Minibinder variants against ribosomal protein bL25

The binder covers a surface of large ribosomal subunit protein bL25, from Actinobacillus pleuropneumoniae serotype 3, that comprises a sheet with mixed polar and nonpolar side chains, a positively charged helix and the neighbouring loops. The starting design, 89 residues long, meets this surface mainly with its second helix, assisted by its first two strands. All structures and binding outcomes here come from a structure prediction model, and none is measured.

Target sequence: MSFKFEAEVRSAQGKGASRRLRHNGQVPAIIYGGNAEPVSIILDHDKVNNAQAHDAFYNEVLTIVVAGKEEQVKVQAIQRHPTKPKLVHLDFKRA

Starting binder sequence: MRYVAKTYYEVENRGETYRVTFFFYYDPDRDEVVLRTRADRVAPSGRRTRVSLERLMASMDPSLLERVYGHMEAADELRPELLARVRAQ

Co-folded model of the target and the binder:
């Protein structure tokens, strides 16, 4: 199974921004590594949450499309909601 | 204070794995949820040994620090909904 996610560059920072993303069905993440600057992004929460239930999500290279460009990444860290089956933040390393 | 919940994430720094855990407690005197953070080194065996969060962060490069701050922000912003949950009990 090949995973591909549409993402937006995250411009909303500061107090309450992450909480507002979660209310809108979104989850913040960061793409880092390689020879490029880190990019803070926004993903559709439910699409990522459904994908992460598959072992392939953790084992395979994923594609994230942001600002019209494809990024090849692997998941490196996940913070999960303490009381609900939801994701709070993800880290993706460029492959 | 009363324990409410916890969440965590793991990162690699200089070849070692670290778990950063966010604990949430309800403070009835202030009617607030407070966040406390703990860092542990995770050995290949899975054994966890507490480390100084301050010292750990001082050893990180800027890219890793940016990731850590993002996770801290995300955890801190859970406090309002955890407070609402405590109040509904």
């Amino acid at each position: 199974m090949s995973f591909k996610f549409e993402a937006e560059v995250r411009s909303a920072q500061g107090k309450g921004a992450s909480r507002r993303l979660r209310h809108n069905g979104q989850v913040p993440a960061i793409i880092y590594g390689g020879n490029a600057e880190p990019v803070s992004i926004i993903l559709d929460h439910d699409k990522v949450n459904n994908a992460q239930a598959h072992d392939a999500f953790y084992n395979e290279v994923l594609t994230i499309v942001v600002a019209g460009k494809e990024e090849q990444v692997k998941v490196q860290a996940i913070q999960r909601h303490p009381t609900k089956p939801k994701l709070v933040h993800l880290d993706f390393k460029r492959a | 204070m009363r324990y409410v919940a916890k969440t965590y994430y793991e990162v690699e720094n200089r070849g070692e794995t670290y778990r950063v855990t966010f604990f949430f407690y309800y403070d009835p005197d202030r009617d607030e949820v407070v966040l406390r953070t703990r860092a542990d080194r995770v050995a290949p065996s899975g054994r966890r040994t507490r480390v100084s969060l301050e010292r750990l962060m001082a050893s990180m490069d800027p890219s890793l620090l940016e990731r850590v701050y993002g996770h801290m922000e995300a955890a801190d912003e859970l406090r309002p909904e955890l407070l609402a949950r405590v109040r509904a009990q």

Each mutant is made from and compared with the incumbent, the best design up to that point.

1. How does the starting design respond to K6N, S63L and E81T? Result: The mutant underperforms badly in silico and is set aside. In the binder's second helix, Glu81 forms a salt bridge with target Arg22 and a hydrogen bond to target His81, and the shorter, uncharged threonine keeps neither. That loss plausibly outweighs the new packing of Leu63 against target Tyr32 and Pro38, although the changes are not tested separately. Binder position 6 only grazes the target with either side chain.

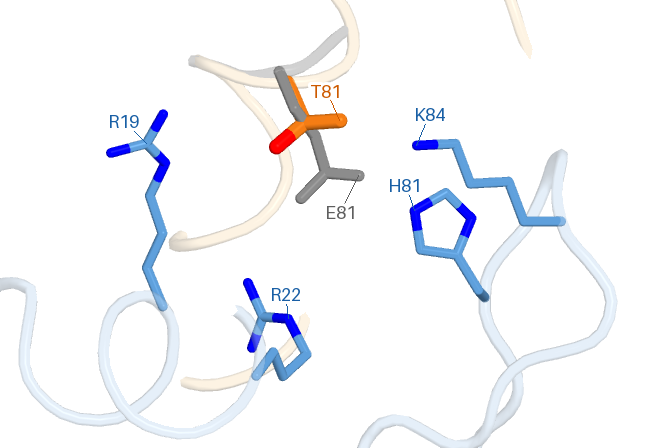
E81T beside target Arg19, Arg22 and His81, with the old side chain in gray, the new one in orange and target residues in blue. Only one of the repeated predictions is pictured each time, with dashes for its possible hydrogen bonds; some don't hold up in repeat predictions, and the text doesn't count them.

2. What does E66L do on its own? Result: It is predicted to be slightly beneficial, and the mutant becomes the incumbent. Both glutamate and leucine at this second-helix position rest against target Ile30 and Pro38. Those partners are nonpolar, so a hydrocarbon side chain probably suits them better than a carboxylate, which prefers to stay in water.

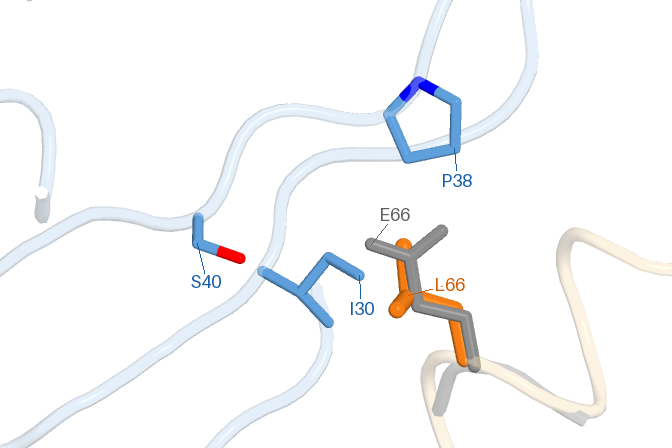
E66L with target Ile30, Pro38 and Ser40.

3. How does a mutant carrying K6M and A74N fare? Result: The pair is predicted to be strongly deleterious, so the incumbent stands. Binder Ala74, in the second helix, sits against target Val88. Asparagine keeps that contact and adds hydrogen bonds to target Arg22 and Gln79, yet binder Leu66 comes away from target Ile30 and Pro38. The larger residue may displace the helix, though K6M, at the interface margin, could also contribute.

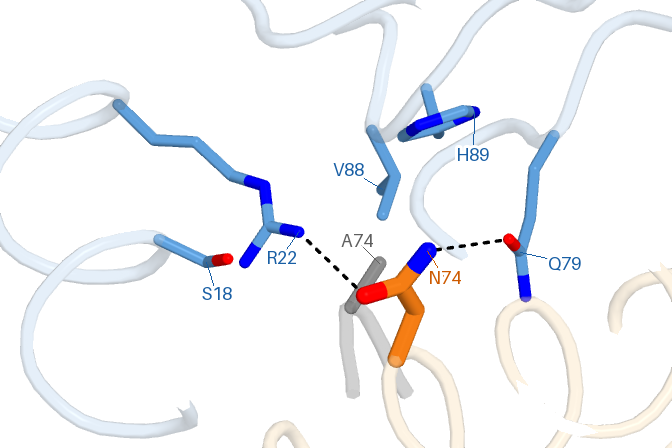
A74N among target Arg22, Gln79 and Val88.

4. What follows from Y8L and F22Y, in the binder's first and second strands? Result: This mutant underperforms in silico and is not kept. Before and after, binder residue 8 only brushes target Ile78, Gln79 and Arg80, and residue 22 scarcely reaches Gln79. Small gains and losses elsewhere offer no clear explanation for the decline.

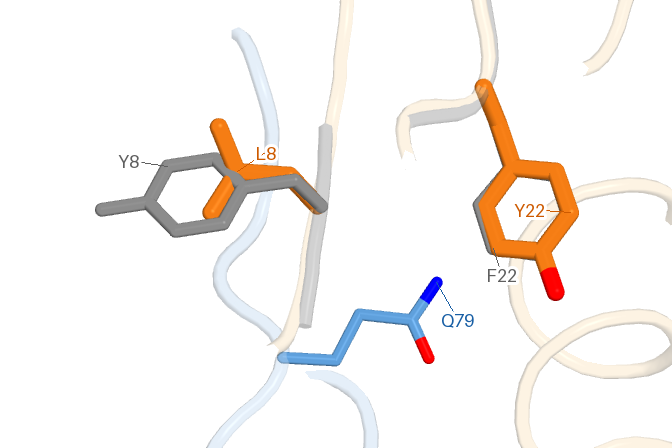
Y8L and F22Y near target Gln79.

5. What is the effect of combining T17R, L66R and A74T? Result: The combination falls far below the incumbent in silico and is dropped. Arg66 returns a charge to the nonpolar patch, holding target Pro38 but losing Ile30. Thr74 presses on target Gln79 as well as Val88, while its binder neighbour Glu73 loses a salt bridge to target Arg10. Either helix change could be responsible, whereas binder position 17 makes no lasting contact with the target.

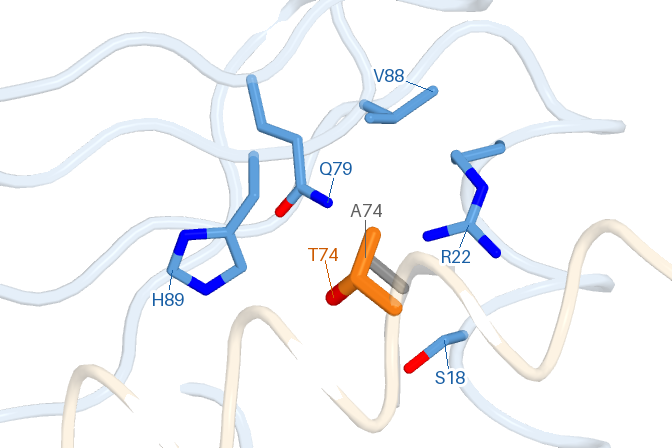
A74T with target Gln79, Val88 and His89.

6. How does the single change R67Y compare? Result: It is predicted to be severely deleterious, leaving the incumbent in place. From the second helix, binder Arg67 lies against target Ile30, hydrogen-bonds to Tyr32 and pairs its charge with Asp91. The mutant cannot be placed reliably on the target, so the tyrosine's contacts are unknown. A rigid ring may fit poorly where the flexible arginine lies.

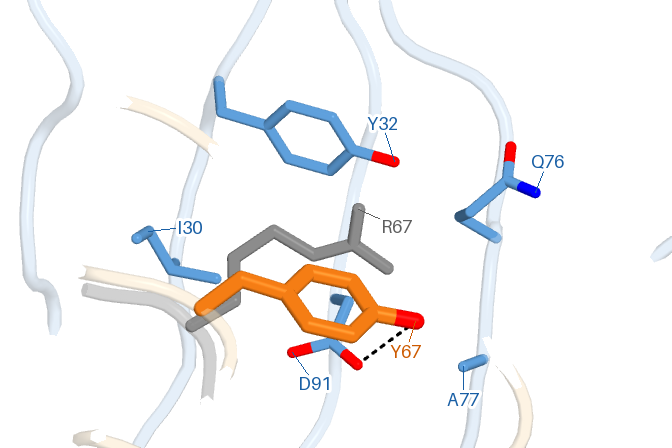
R67Y alongside target Ile30, Tyr32 and Asp91.

7. What happens with S63T and E77S, both in the second helix? Result: The mutant outperforms the incumbent in silico and replaces it. Thr63 settles against target Tyr32, which serine hardly reaches. Ser77 gives up the glutamate's hydrogen bond to the backbone of target Gly16, but touches Lys15 and adds a side-chain hydrogen bond to Arg22. Binder Asp76 also gains a salt bridge with target Lys15. A closer fit to the target's helix is a reasonable inference, but either change may supply the benefit.

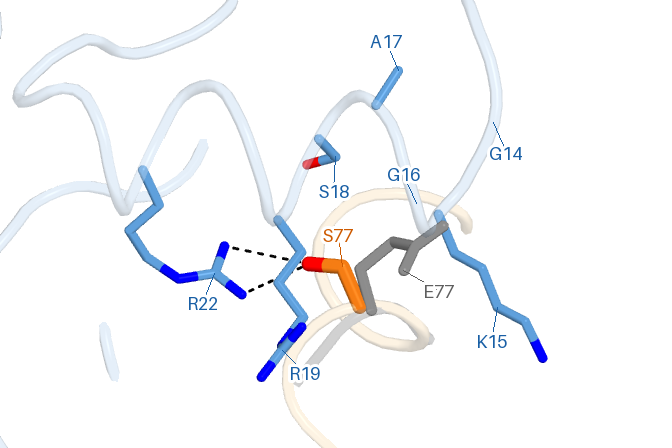
E77S with target Lys15, Gly16, Ser18 and Arg22.

8. Where do G70M, H71S and D76Y leave the design? Result: Together they are predicted to be neutral and are not carried forward. In the second helix, Met70 adds packing against target Ile30 and His89. Ser71 retains the hydrogen bonding to target Gln79 but loses the histidine's packing and its bond to Asp91, while Tyr76 abandons target Lys15. The gains and losses may simply cancel.

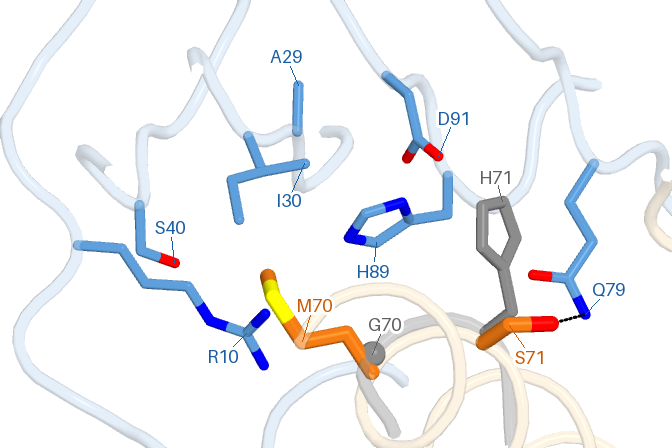
H71S and G70M near target Ile30, Gln79, His89 and Asp91.

9. How do L66I and S77W perform together? Result: They are predicted to be deleterious, and the incumbent stays. Isoleucine, branched close to the backbone, only skims target Ile30 and Pro38, where leucine sits firmly. Trp77 spreads over target Arg10, Gly14, Lys15 and Ser18 but lacks the serine's side-chain bond to Arg22. Looser packing at binder position 66 or crowding at 77 could account for the outcome.

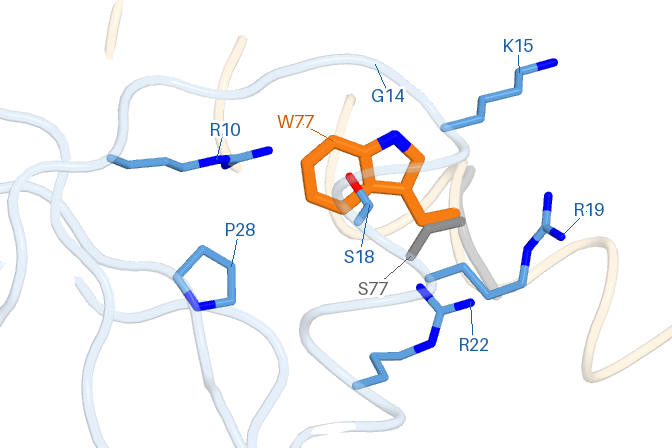
S77W among target Arg10, Gly14, Lys15 and Ser18.

10. What comes of pairing E73M with S77T? Result: The mutant underperforms in silico and is discarded. Binder Glu73, in the second helix, forms a salt bridge with target Arg10 and a hydrogen bond to the Gly14 backbone, whereas methionine merely leans on Gly14. Thr77 preserves the serine's contacts and adds target Ser18. The missing carboxylate is therefore the likelier cause, though it is not isolated.

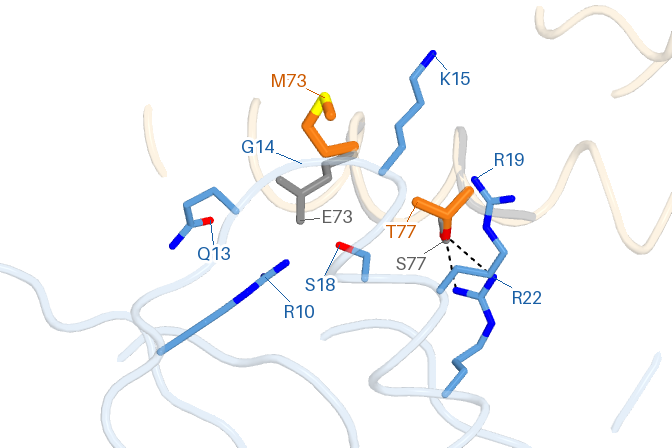
S77T and E73M with target Arg10, Gly14, Lys15 and Arg22.

11. What do S77A and R85M do? Result: Their predicted effect is neutral, and neither is adopted. Ala77 loses the hydroxyl's bond to target Arg22 but keeps the backbone bond, and it touches Lys15 and Ser18. Further along the binder helix, Met85 rests on target Thr83 just as arginine does. This suggests that neither the hydroxyl nor that positive charge is essential.

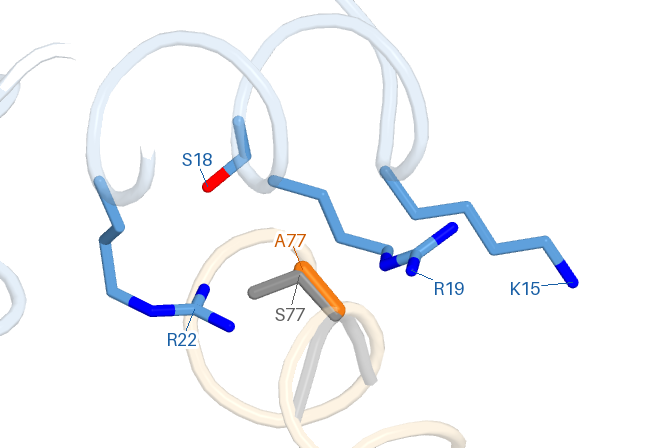
S77A beside target Lys15, Ser18 and Arg22.

12. How does a mutant with F22L, R67V and S77Q rank? Result: It is about level in silico with the incumbent, which is retained. Val67 still contacts target Ile30 and Tyr32, without the arginine's hydrogen bond or salt bridge. Gln77 bonds to the backbone of target Gly16, and binder residue 22 remains peripheral. Unless the other changes compensate, the earlier R67Y outcome probably reflects shape more than lost charge.

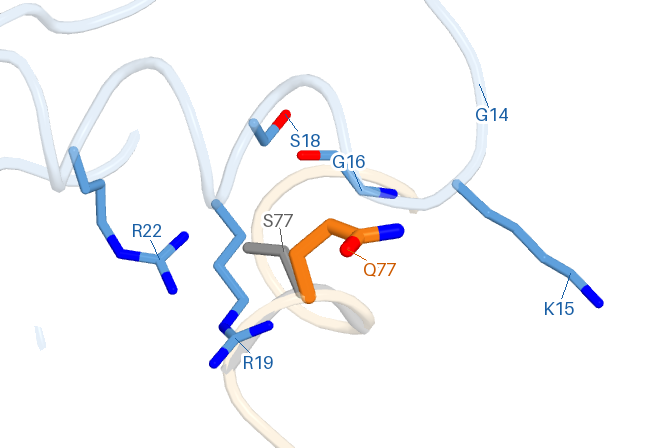
S77Q with target Lys15, Gly16, Ser18 and Arg22.

13. What is the outcome of the strand changes A5G, Y9F and R41L? Result: The mutant narrowly outperforms the incumbent in silico and takes its place. Gly5 largely withdraws from target Pro82, while binder Phe24 gains contact with that proline and binder Leu78 reaches target Val88. Binder residue 9 stays marginal, and residue 41 has no stable target contact in either form. A subtle resettling is possible, but no single change can be credited.

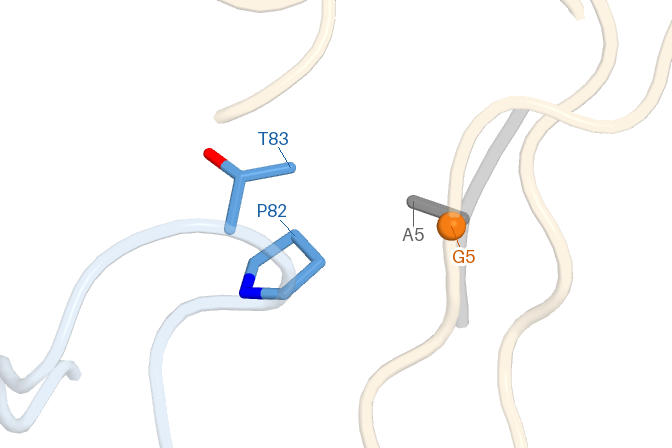
A5G near target Pro82 and Thr83.

14. How does the design respond to K6F, L66V and H71S? Result: These changes are predicted to be highly deleterious and are rejected. The shorter Val66 hardly reaches target Ile30 and loses Pro38. Ser71 again keeps target Gln79 but releases His89 and Asp91, this time without a binder Met70 that might compensate. Phe6, like the lysine, only grazes target Pro82, so the contacts point toward weakened packing along the helix.

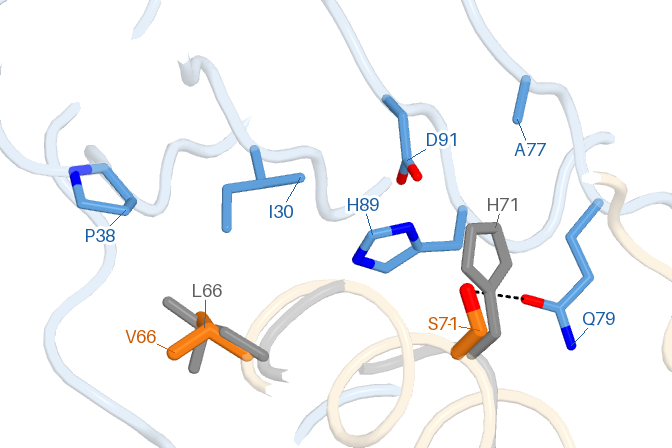
H71S and L66V with target Ile30, Pro38, Gln79, His89 and Asp91.

15. What happens when T7S, E10V and S77H are combined? Result: The mutant underperforms in silico, and the incumbent holds. In the first strand, Ser7 keeps the bond to the backbone of target Arg80 but exchanges packing against Gln79 for a hydrogen bond, and binder residue 10 stays at the fringe. His77 bonds through its side chain to target Ser18 instead of Arg22, while binder Glu73 loses its bonds to target Gly14 and Ser18. The ring may be competing with Glu73 for room.

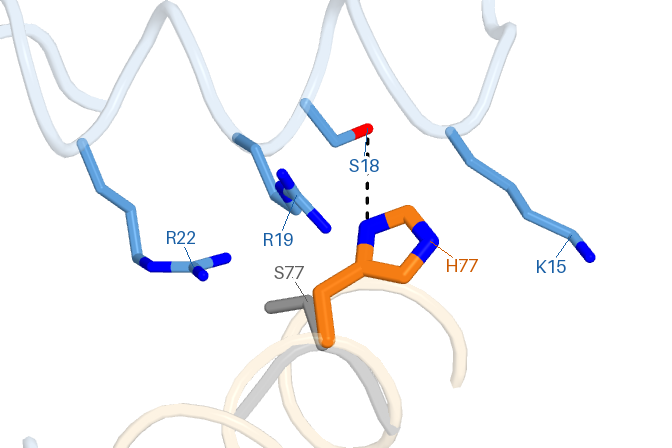
S77H beside target Lys15, Ser18 and Arg22.

The best design overall is mutant 13, which carries A5G, Y9F, R41L, S63T, E66L and E77S. It far outperforms the starting design in silico, and its interface is predicted with confidence.

Final binder sequence: MRYVGKTYFEVENRGETYRVTFFFYYDPDRDEVVLRTRADLVAPSGRRTRVSLERLMASMDPTLLLRVYGHMEAADSLRPELLARVRAQ

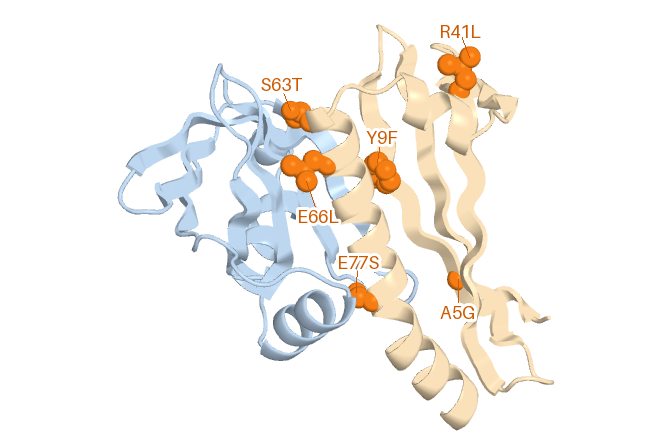
The final complex, with the target in pale blue, the binder in pale orange and side chains that differ from the start as orange spheres.

The predictions favor a binder whose second helix matches both the nonpolar and the charged parts of this target. Against the sheet, they favor leucine at binder position 66 for target Ile30 and Pro38, with Thr63 on target Tyr32. Binder Arg67 and His71 both engage target Asp91, although Val67 and Ser71 each appear in a neutral combination, and position 74 seems best kept as small as alanine. Toward the basic region, acidic binder residues Glu73, Asp76 and Glu81 pair with target Arg10, Lys15 and Arg22, respectively. Serine suits binder position 77, where alanine and glutamine also appear tolerated. Binder Thr7 bonds to the target's Arg80 backbone, and the nonpolar binder residues Phe24, Leu78 and Leu82 gather around target Pro82.

The clearest thing to avoid in the binder is tyrosine at 67. With less certainty, because the changes come in groups, the predictions also disfavor charged or beta-branched residues at 66, larger residues at 74, aromatic rings at 77 and loss of the acids at 73 or 81. Every mutant that replaces binder Lys6 also fares very poorly, so keeping it is prudent despite its slight contact.